Side-chain preferences of a minibinder against a TfoX N-terminal domain-containing protein

This site on a TfoX N-terminal domain-containing protein from Actinomycetes poses a mixed chemical problem: methionines and valines lie among arginines and exposed backbone, so a binder must cover nonpolar surface while accommodating polar groups. All structures and binding effects described here are computed, and none is an experimental measurement.

Target sequence: MDVLLLDRLRALFAGRTDVVEKPMVGGRSFVVDGRMCCGATTGGLMVRVGRAGRDAALAEPHVQPLRMGRRTVAAFVVVAPEAVADDDDLAAWVRRAEDSLRG

Starting binder, 92 residues: HLSLREKIKRFLERELGVDADALIKKLWERIPELNGEYFVFEITDADGKRRRVTVYAAREDGKRKADVFIDPAGSNPDELDPDSAEPFSDDD

A model of the two together, with the target as the first chain:
Amino acid sequence: MDVLLLDRLRALFAGRTDVVEKPMVGGRSFVVDGRMCCGATTGGLMVRVGRAGRDAALAEPHVQPLRMGRRTVAAFVVVAPEAVADDDDLAAWVRRAEDSLRG
Amino acid sequence: HLSLREKIKRFLERELGVDADALIKKLWERIPELNGEYFVFEITDADGKRRRVTVYAAREDGKRKADVFIDPAGSNPDELDPDSAEPFSDDD
């Protein structure tokens, strides 16, 4: 797991009372109002983009489906660490994830 | 201070409305063998609906961890529902 990515996510969610950090196999997740939103995994940033946003997200470079074994996790993608090296890019993906919780 | 086995058993009983003793025994025959793999089983819930349960488990940092998914009835078998997921570890 990328410890730097995890710490950056913790900083983005600092002070939020609606967010809970939880363990998972392969990383750690951030749950917003009881719904999994994003997290740090060994493959990079996992991000909820919603079913409606999935095709657009997968068309972007360095984005792949989130898999657990041979099955995919619905509505989620993984963004490679190099694609979120800039804090503005990371924040934009997290904002996209939070927006997807509403749709 | 509940064991991983008991945590998962209580979760299954709460979400499915059924006694999970037999399920947990079957699952625990498989858990030691799983390392970055999943185990899938099907069960009829208290409402009479067939449910698919996926346990994705691995050992990480000297702990056994599991993410447990209970798919909605009739859901796509090739996908996991992220809103059905609950993470567990043997130190939590």

Each variant carries one binder mutation and is compared with the parent sequence, meaning the best design so far.

1. D71E lengthens an acid in the binder's third strand that forms a salt bridge with target R71. The variant outperforms the start in silico and becomes the parent sequence. E71 has no stable target contact, but binder Y56 now packs against target G69 and hydrogen-bonds to its backbone, so the benefit may be indirect.

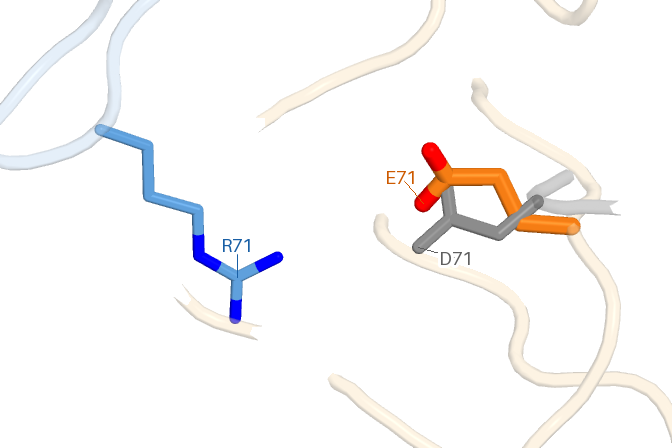
D71E beside target R71, with the old side chain gray, the new one orange and the target blue. In every panel, a dashed line is a polar contact in that particular model; some don't hold up in repeat predictions, and the text doesn't count them.

2. D83E extends a binder loop aspartate that pairs with target R35 and R48. The predicted effect is negative, and D83 stays. Glutamate holds neither salt bridge despite its identical charge, which suggests that side-chain length matters here.

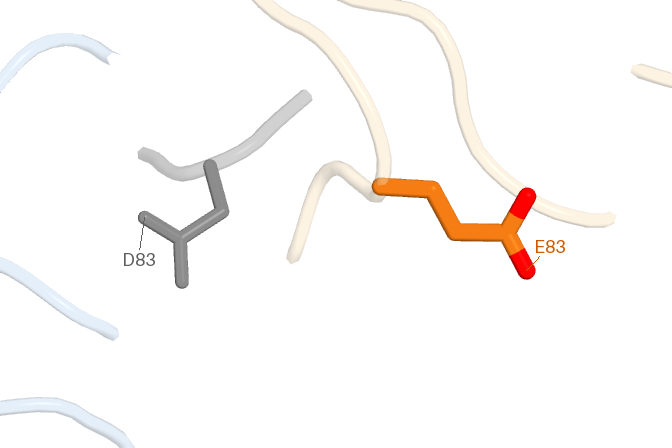
D83E, with the old binder laid onto the new pose.

3. P87D replaces a proline in the fourth strand that rests against target K22. The mutation is predicted to be harmless but offers no gain, and it is not kept. Aspartate contacts target M24 instead, apparently an even trade.

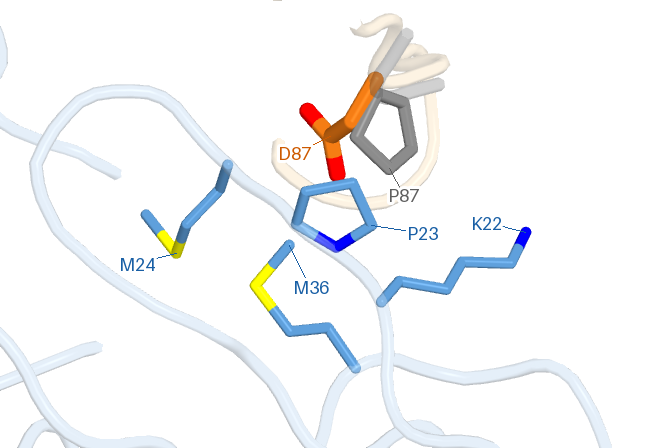
P87D with target K22, P23, M24 and M36.

4. E60S shortens a second-strand glutamate that lies against target V25 and hydrogen-bonds to the backbone of target G26. This is expected to reduce affinity, so E60 remains. Serine, probably too short, holds neither contact. Binder Y56 also loses target G69, and binder K65 loses a hydrogen bond to the target M24 backbone.

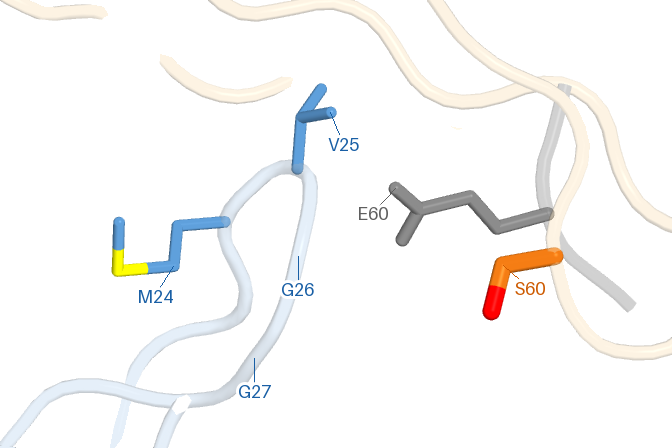
E60S beside target M24, V25, G26 and G27.

5. D67F puts an aromatic ring in the third strand, where aspartate touches target M24 and V25 and hydrogen-bonds to the V25 backbone. The variant underperforms in silico and is dropped. Phenylalanine meets target M24, M36 and M68 but gives up V25, while binder K65 loses its bond to target M24 and binder L80 leaves target M68. The new packing seems not to repay these losses.

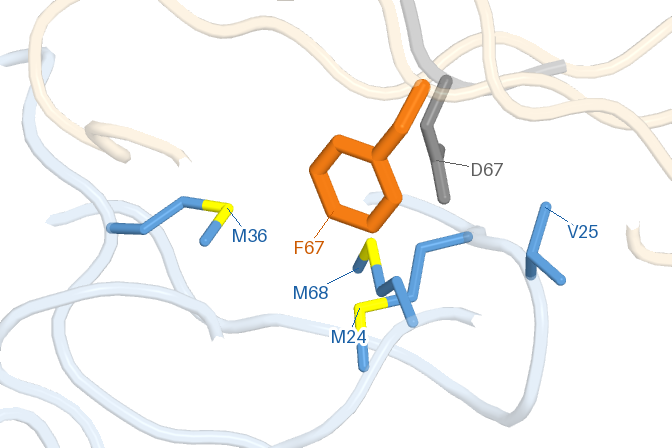
D67F with target M24, V25, M36 and M68.

6. E71A trims the glutamate introduced earlier, which has no persistent partner on the target. The mutation is predicted to be harmful, and E71 is retained. Alanine has no partner either, and the changes elsewhere are mixed: binder F69 gains target V73, for example, while binder Y38 loses target G69. The contacts do not explain the result.

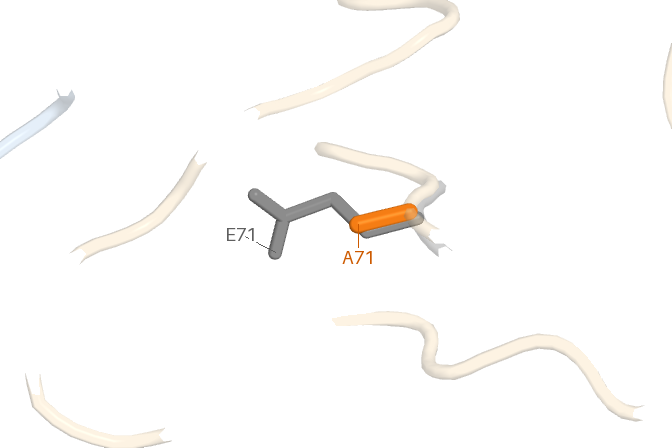
E71A, with the old binder superimposed on the new pose.

7. E60W places a bulky indole where glutamate engages target V25 and the G26 backbone. The predicted effect is negative, leaving the parent sequence unchanged. Tryptophan finds no lasting contact, so size alone does not appear to replace a well-placed carboxylate.

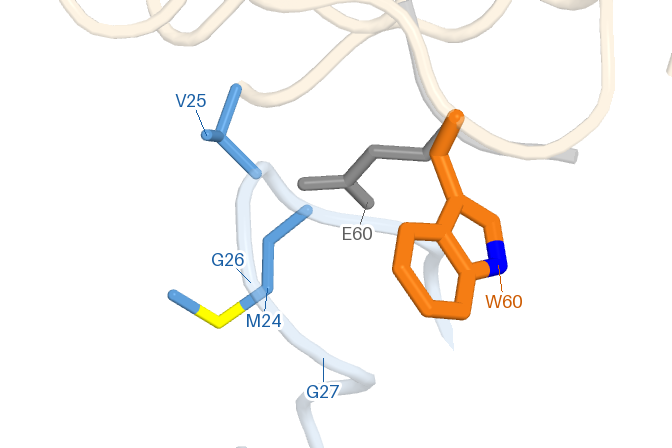
E60W near target M24, V25, G26 and G27.

8. E60A cuts the same glutamate, the partner of target V25 and G26, back to a methyl group. In silico it underperforms, and E60 stays. Both contacts vanish, and binder Y56 and K65 also lose contacts, although binder P82 and D83 gain target M36. Serine, tryptophan and alanine together suggest a need for glutamate's combination of reach and hydrogen-bond acceptance.

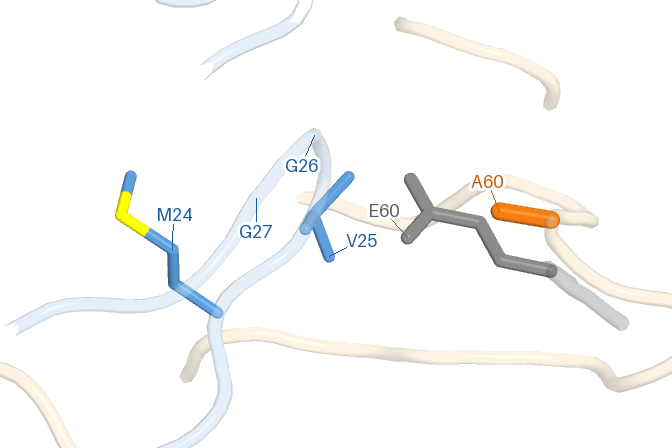
E60A alongside target M24, V25, G26 and G27.

9. P87F exchanges the fourth-strand proline on target K22 for an aromatic residue. The mutation is expected to enhance affinity and joins the parent sequence. F87 lies against target M24 and M36. Flexible methionine side chains fit well around aromatic rings, which may explain a gain that aspartate does not provide.

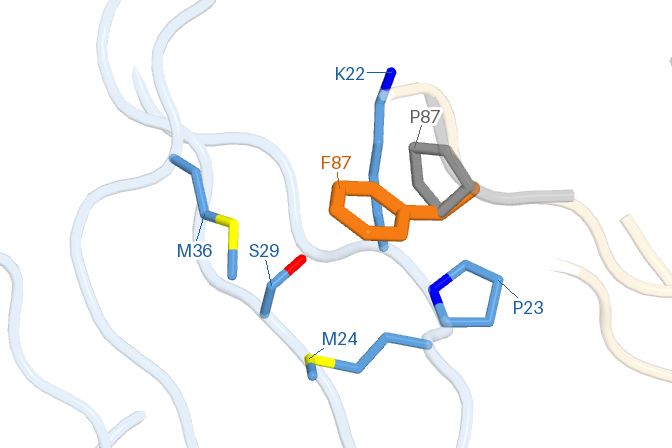
P87F with target K22, P23, M24, S29 and M36.

10. L80Q makes a binder loop position polar. The leucine sits against target M68 and R71, while its backbone hydrogen-bonds to the backbones of target T72 and A74. The predicted effect is strongly negative, and L80 is retained. The variant cannot be placed reliably on the target, so its contacts are unknown. Plausibly, leucine's nonpolar packing holds the backbone pairing in position.

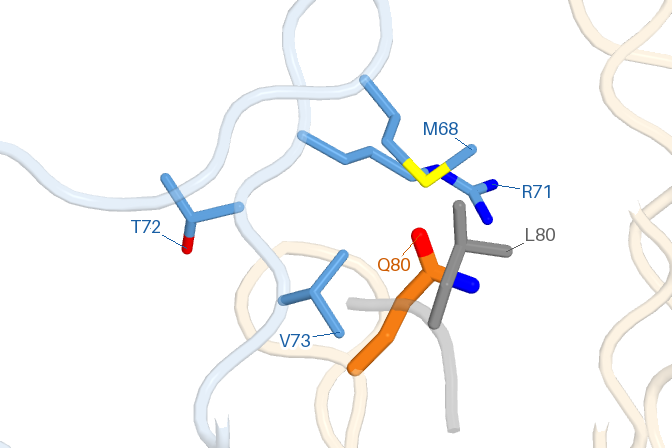
L80Q with target M68, R71, T72 and V73.

11. Y56V substitutes a small branched residue for the second-strand tyrosine covering target V25 and M68. The variant underperforms in silico and is set aside. Valine still touches both, but binder K65 loses target M24 and V25, and binder P82 loses target A74. Binder D83 gains a hydrogen bond to the target M36 backbone. The larger ring may fill the space better and support the surrounding contacts.

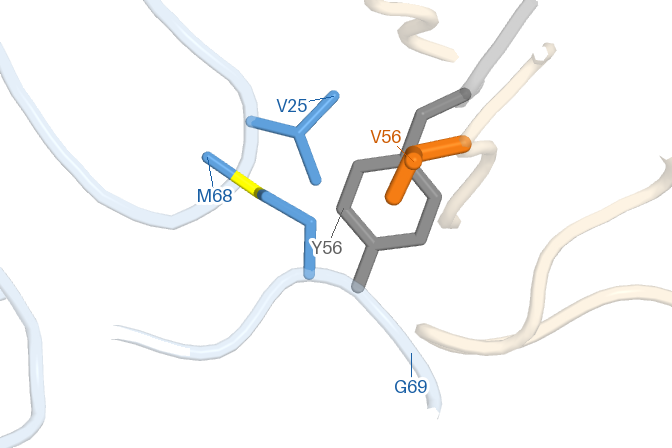
Y56V beside target V25, M68 and G69.

12. P82T replaces a loop proline nestled against target V73, A74 and F76. This is expected to reduce affinity sharply, so P82 remains. Threonine keeps F76, reaches target M36 and hydrogen-bonds to target R48, but leaves V73 and A74. Proline probably supplies both a nonpolar fit and a backbone constraint that the new hydrogen bond cannot replace.

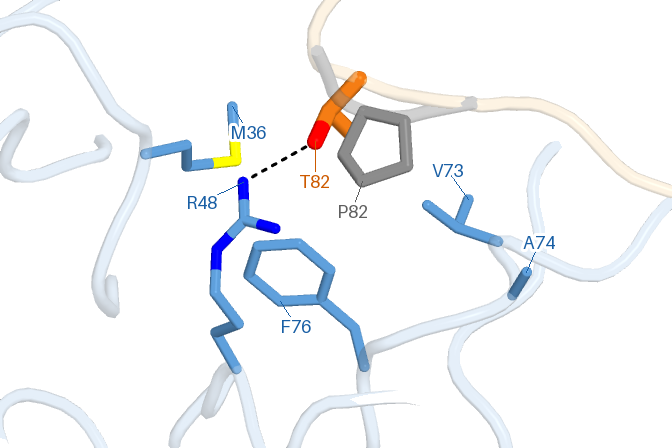
P82T among target M36, R48, V73, A74 and F76.

13. A85L enlarges a loop alanine that makes no sustained target contact. The mutation is predicted to be helpful and is carried forward. Leucine reaches target M24 and M36, and binder P82 also gains M36. Covering these methionines seems to outweigh the loss of binder K65's contacts with target M24 and V25, and of a salt bridge from binder E86 to target K22.

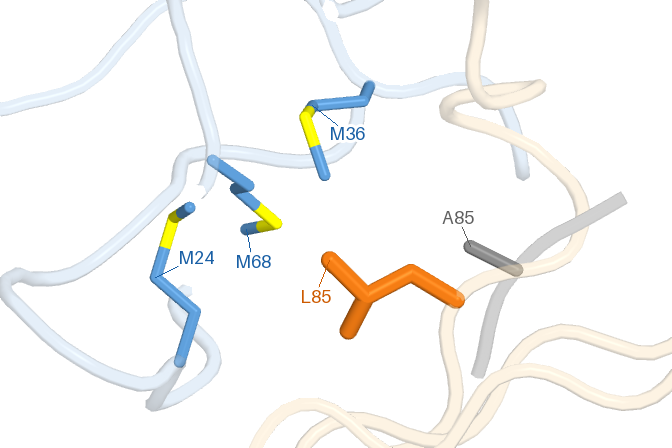
A85L with target M24, M36 and M68.

14. L80E introduces a charge at the loop leucine that contacts target M68 and R71 and pairs with the T72 and A74 backbones. The variant underperforms by a wide margin in silico and is discarded. Glutamate only grazes target R51 and A74, and the binder shifts. Despite some new contacts elsewhere, binder P77 and D78 lose their backbone hydrogen bonds to target R71 and T72. As with glutamine, a polar group appears unable to anchor this loop.

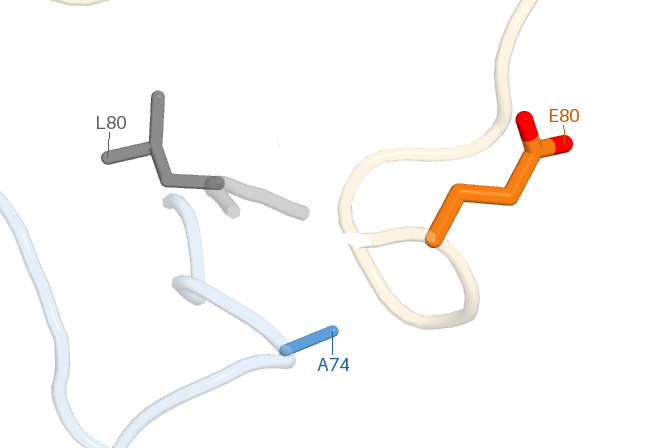
L80E near target A74, with the old binder overlaid on the new pose.

15. D67M removes the third-strand carboxylate that hydrogen-bonds to the target V25 backbone and, in this parent sequence, touches target M24, V25 and M68. The predicted effect is negative, and D67 stays. Methionine touches all three but, like phenylalanine, lacks the hydrogen bond, a likely part of the cost. Binder P82 also loses target M36, and binder L85 loses target M24.

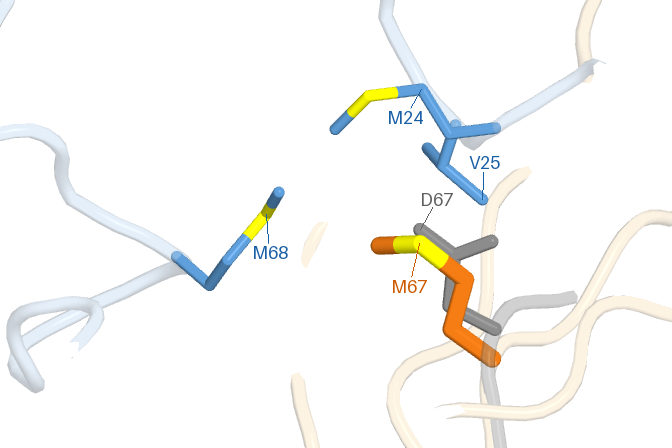
D67M beside target M24, V25 and M68.

16. V40E adds an acid to the first strand, where valine only brushes target R71. Expected affinity is essentially unchanged, and the parent sequence keeps V40. Glutamate forms a salt bridge with R71, but the cost of taking both charges partly out of water may cancel the benefit.

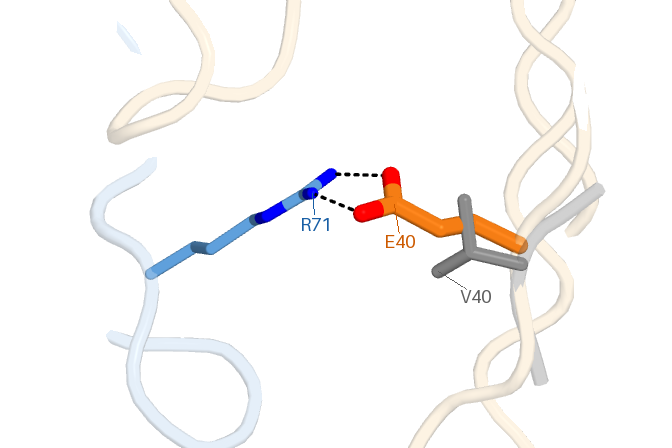
V40E next to target R71.

17. D67N swaps in a neutral amide for the aspartate that contacts target M24, V25 and M68 and bonds to the V25 backbone. The mutation is predicted to be harmful and is not adopted. Asparagine preserves the hydrogen bond but loses M24. Binder L80, P82 and L85 each lose a target methionine, though other contacts appear. The hydrogen bond alone thus seems insufficient, and the charge, missing from every replacement tried here, may matter too.

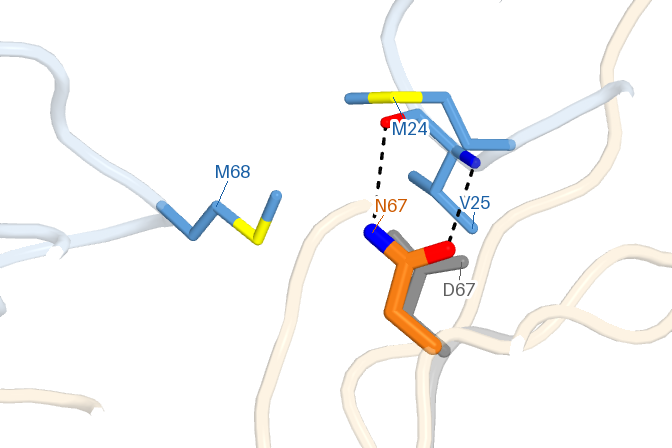
D67N with target M24, V25 and M68.

The best design combines D71E, A85L and P87F. It far outperforms the start in silico, and its interface is predicted with confidence.

Final sequence: HLSLREKIKRFLERELGVDADALIKKLWERIPELNGEYFVFEITDADGKRRRVTVYAAREDGKRKADVFIEPAGSNPDELDPDSLEFFSDDD

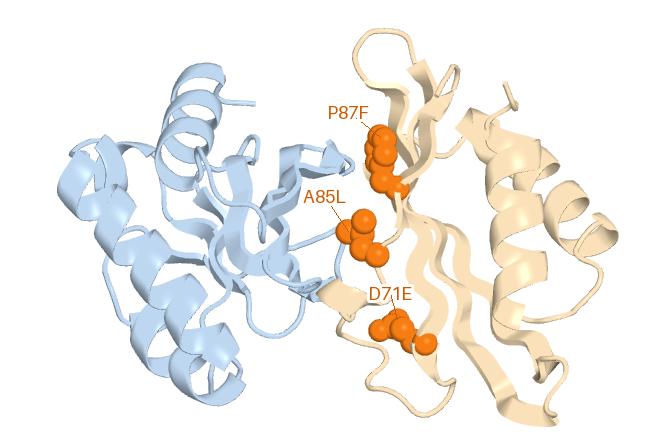
The final complex, with the target pale blue, the binder pale orange and the side chains that differ from the start as orange spheres.

The predictions favor a binder loop that hydrogen-bonds through its backbone to target R71, T72 and A74, anchored by nonpolar L80 and P82. They also favor large hydrophobic side chains at binder positions 85 and 87, over the patch around target M24 and M36, and tyrosine over valine at binder position 56, against target V25 and M68. The preferred binder acids are specific: E60 for the target G26 backbone, D67 for the target V25 backbone and D83 for target R48. Glutamate is preferred at binder position 71, although it makes no stable contact.

The changes most to avoid are polar replacements of binder L80 or P82, followed by changes in length or charge at E60, D67 and D83. An extra salt bridge to target R71 brings no predicted gain from binder position 40, whereas covering the target's methionines from positions 85 and 87 is expected to enhance affinity.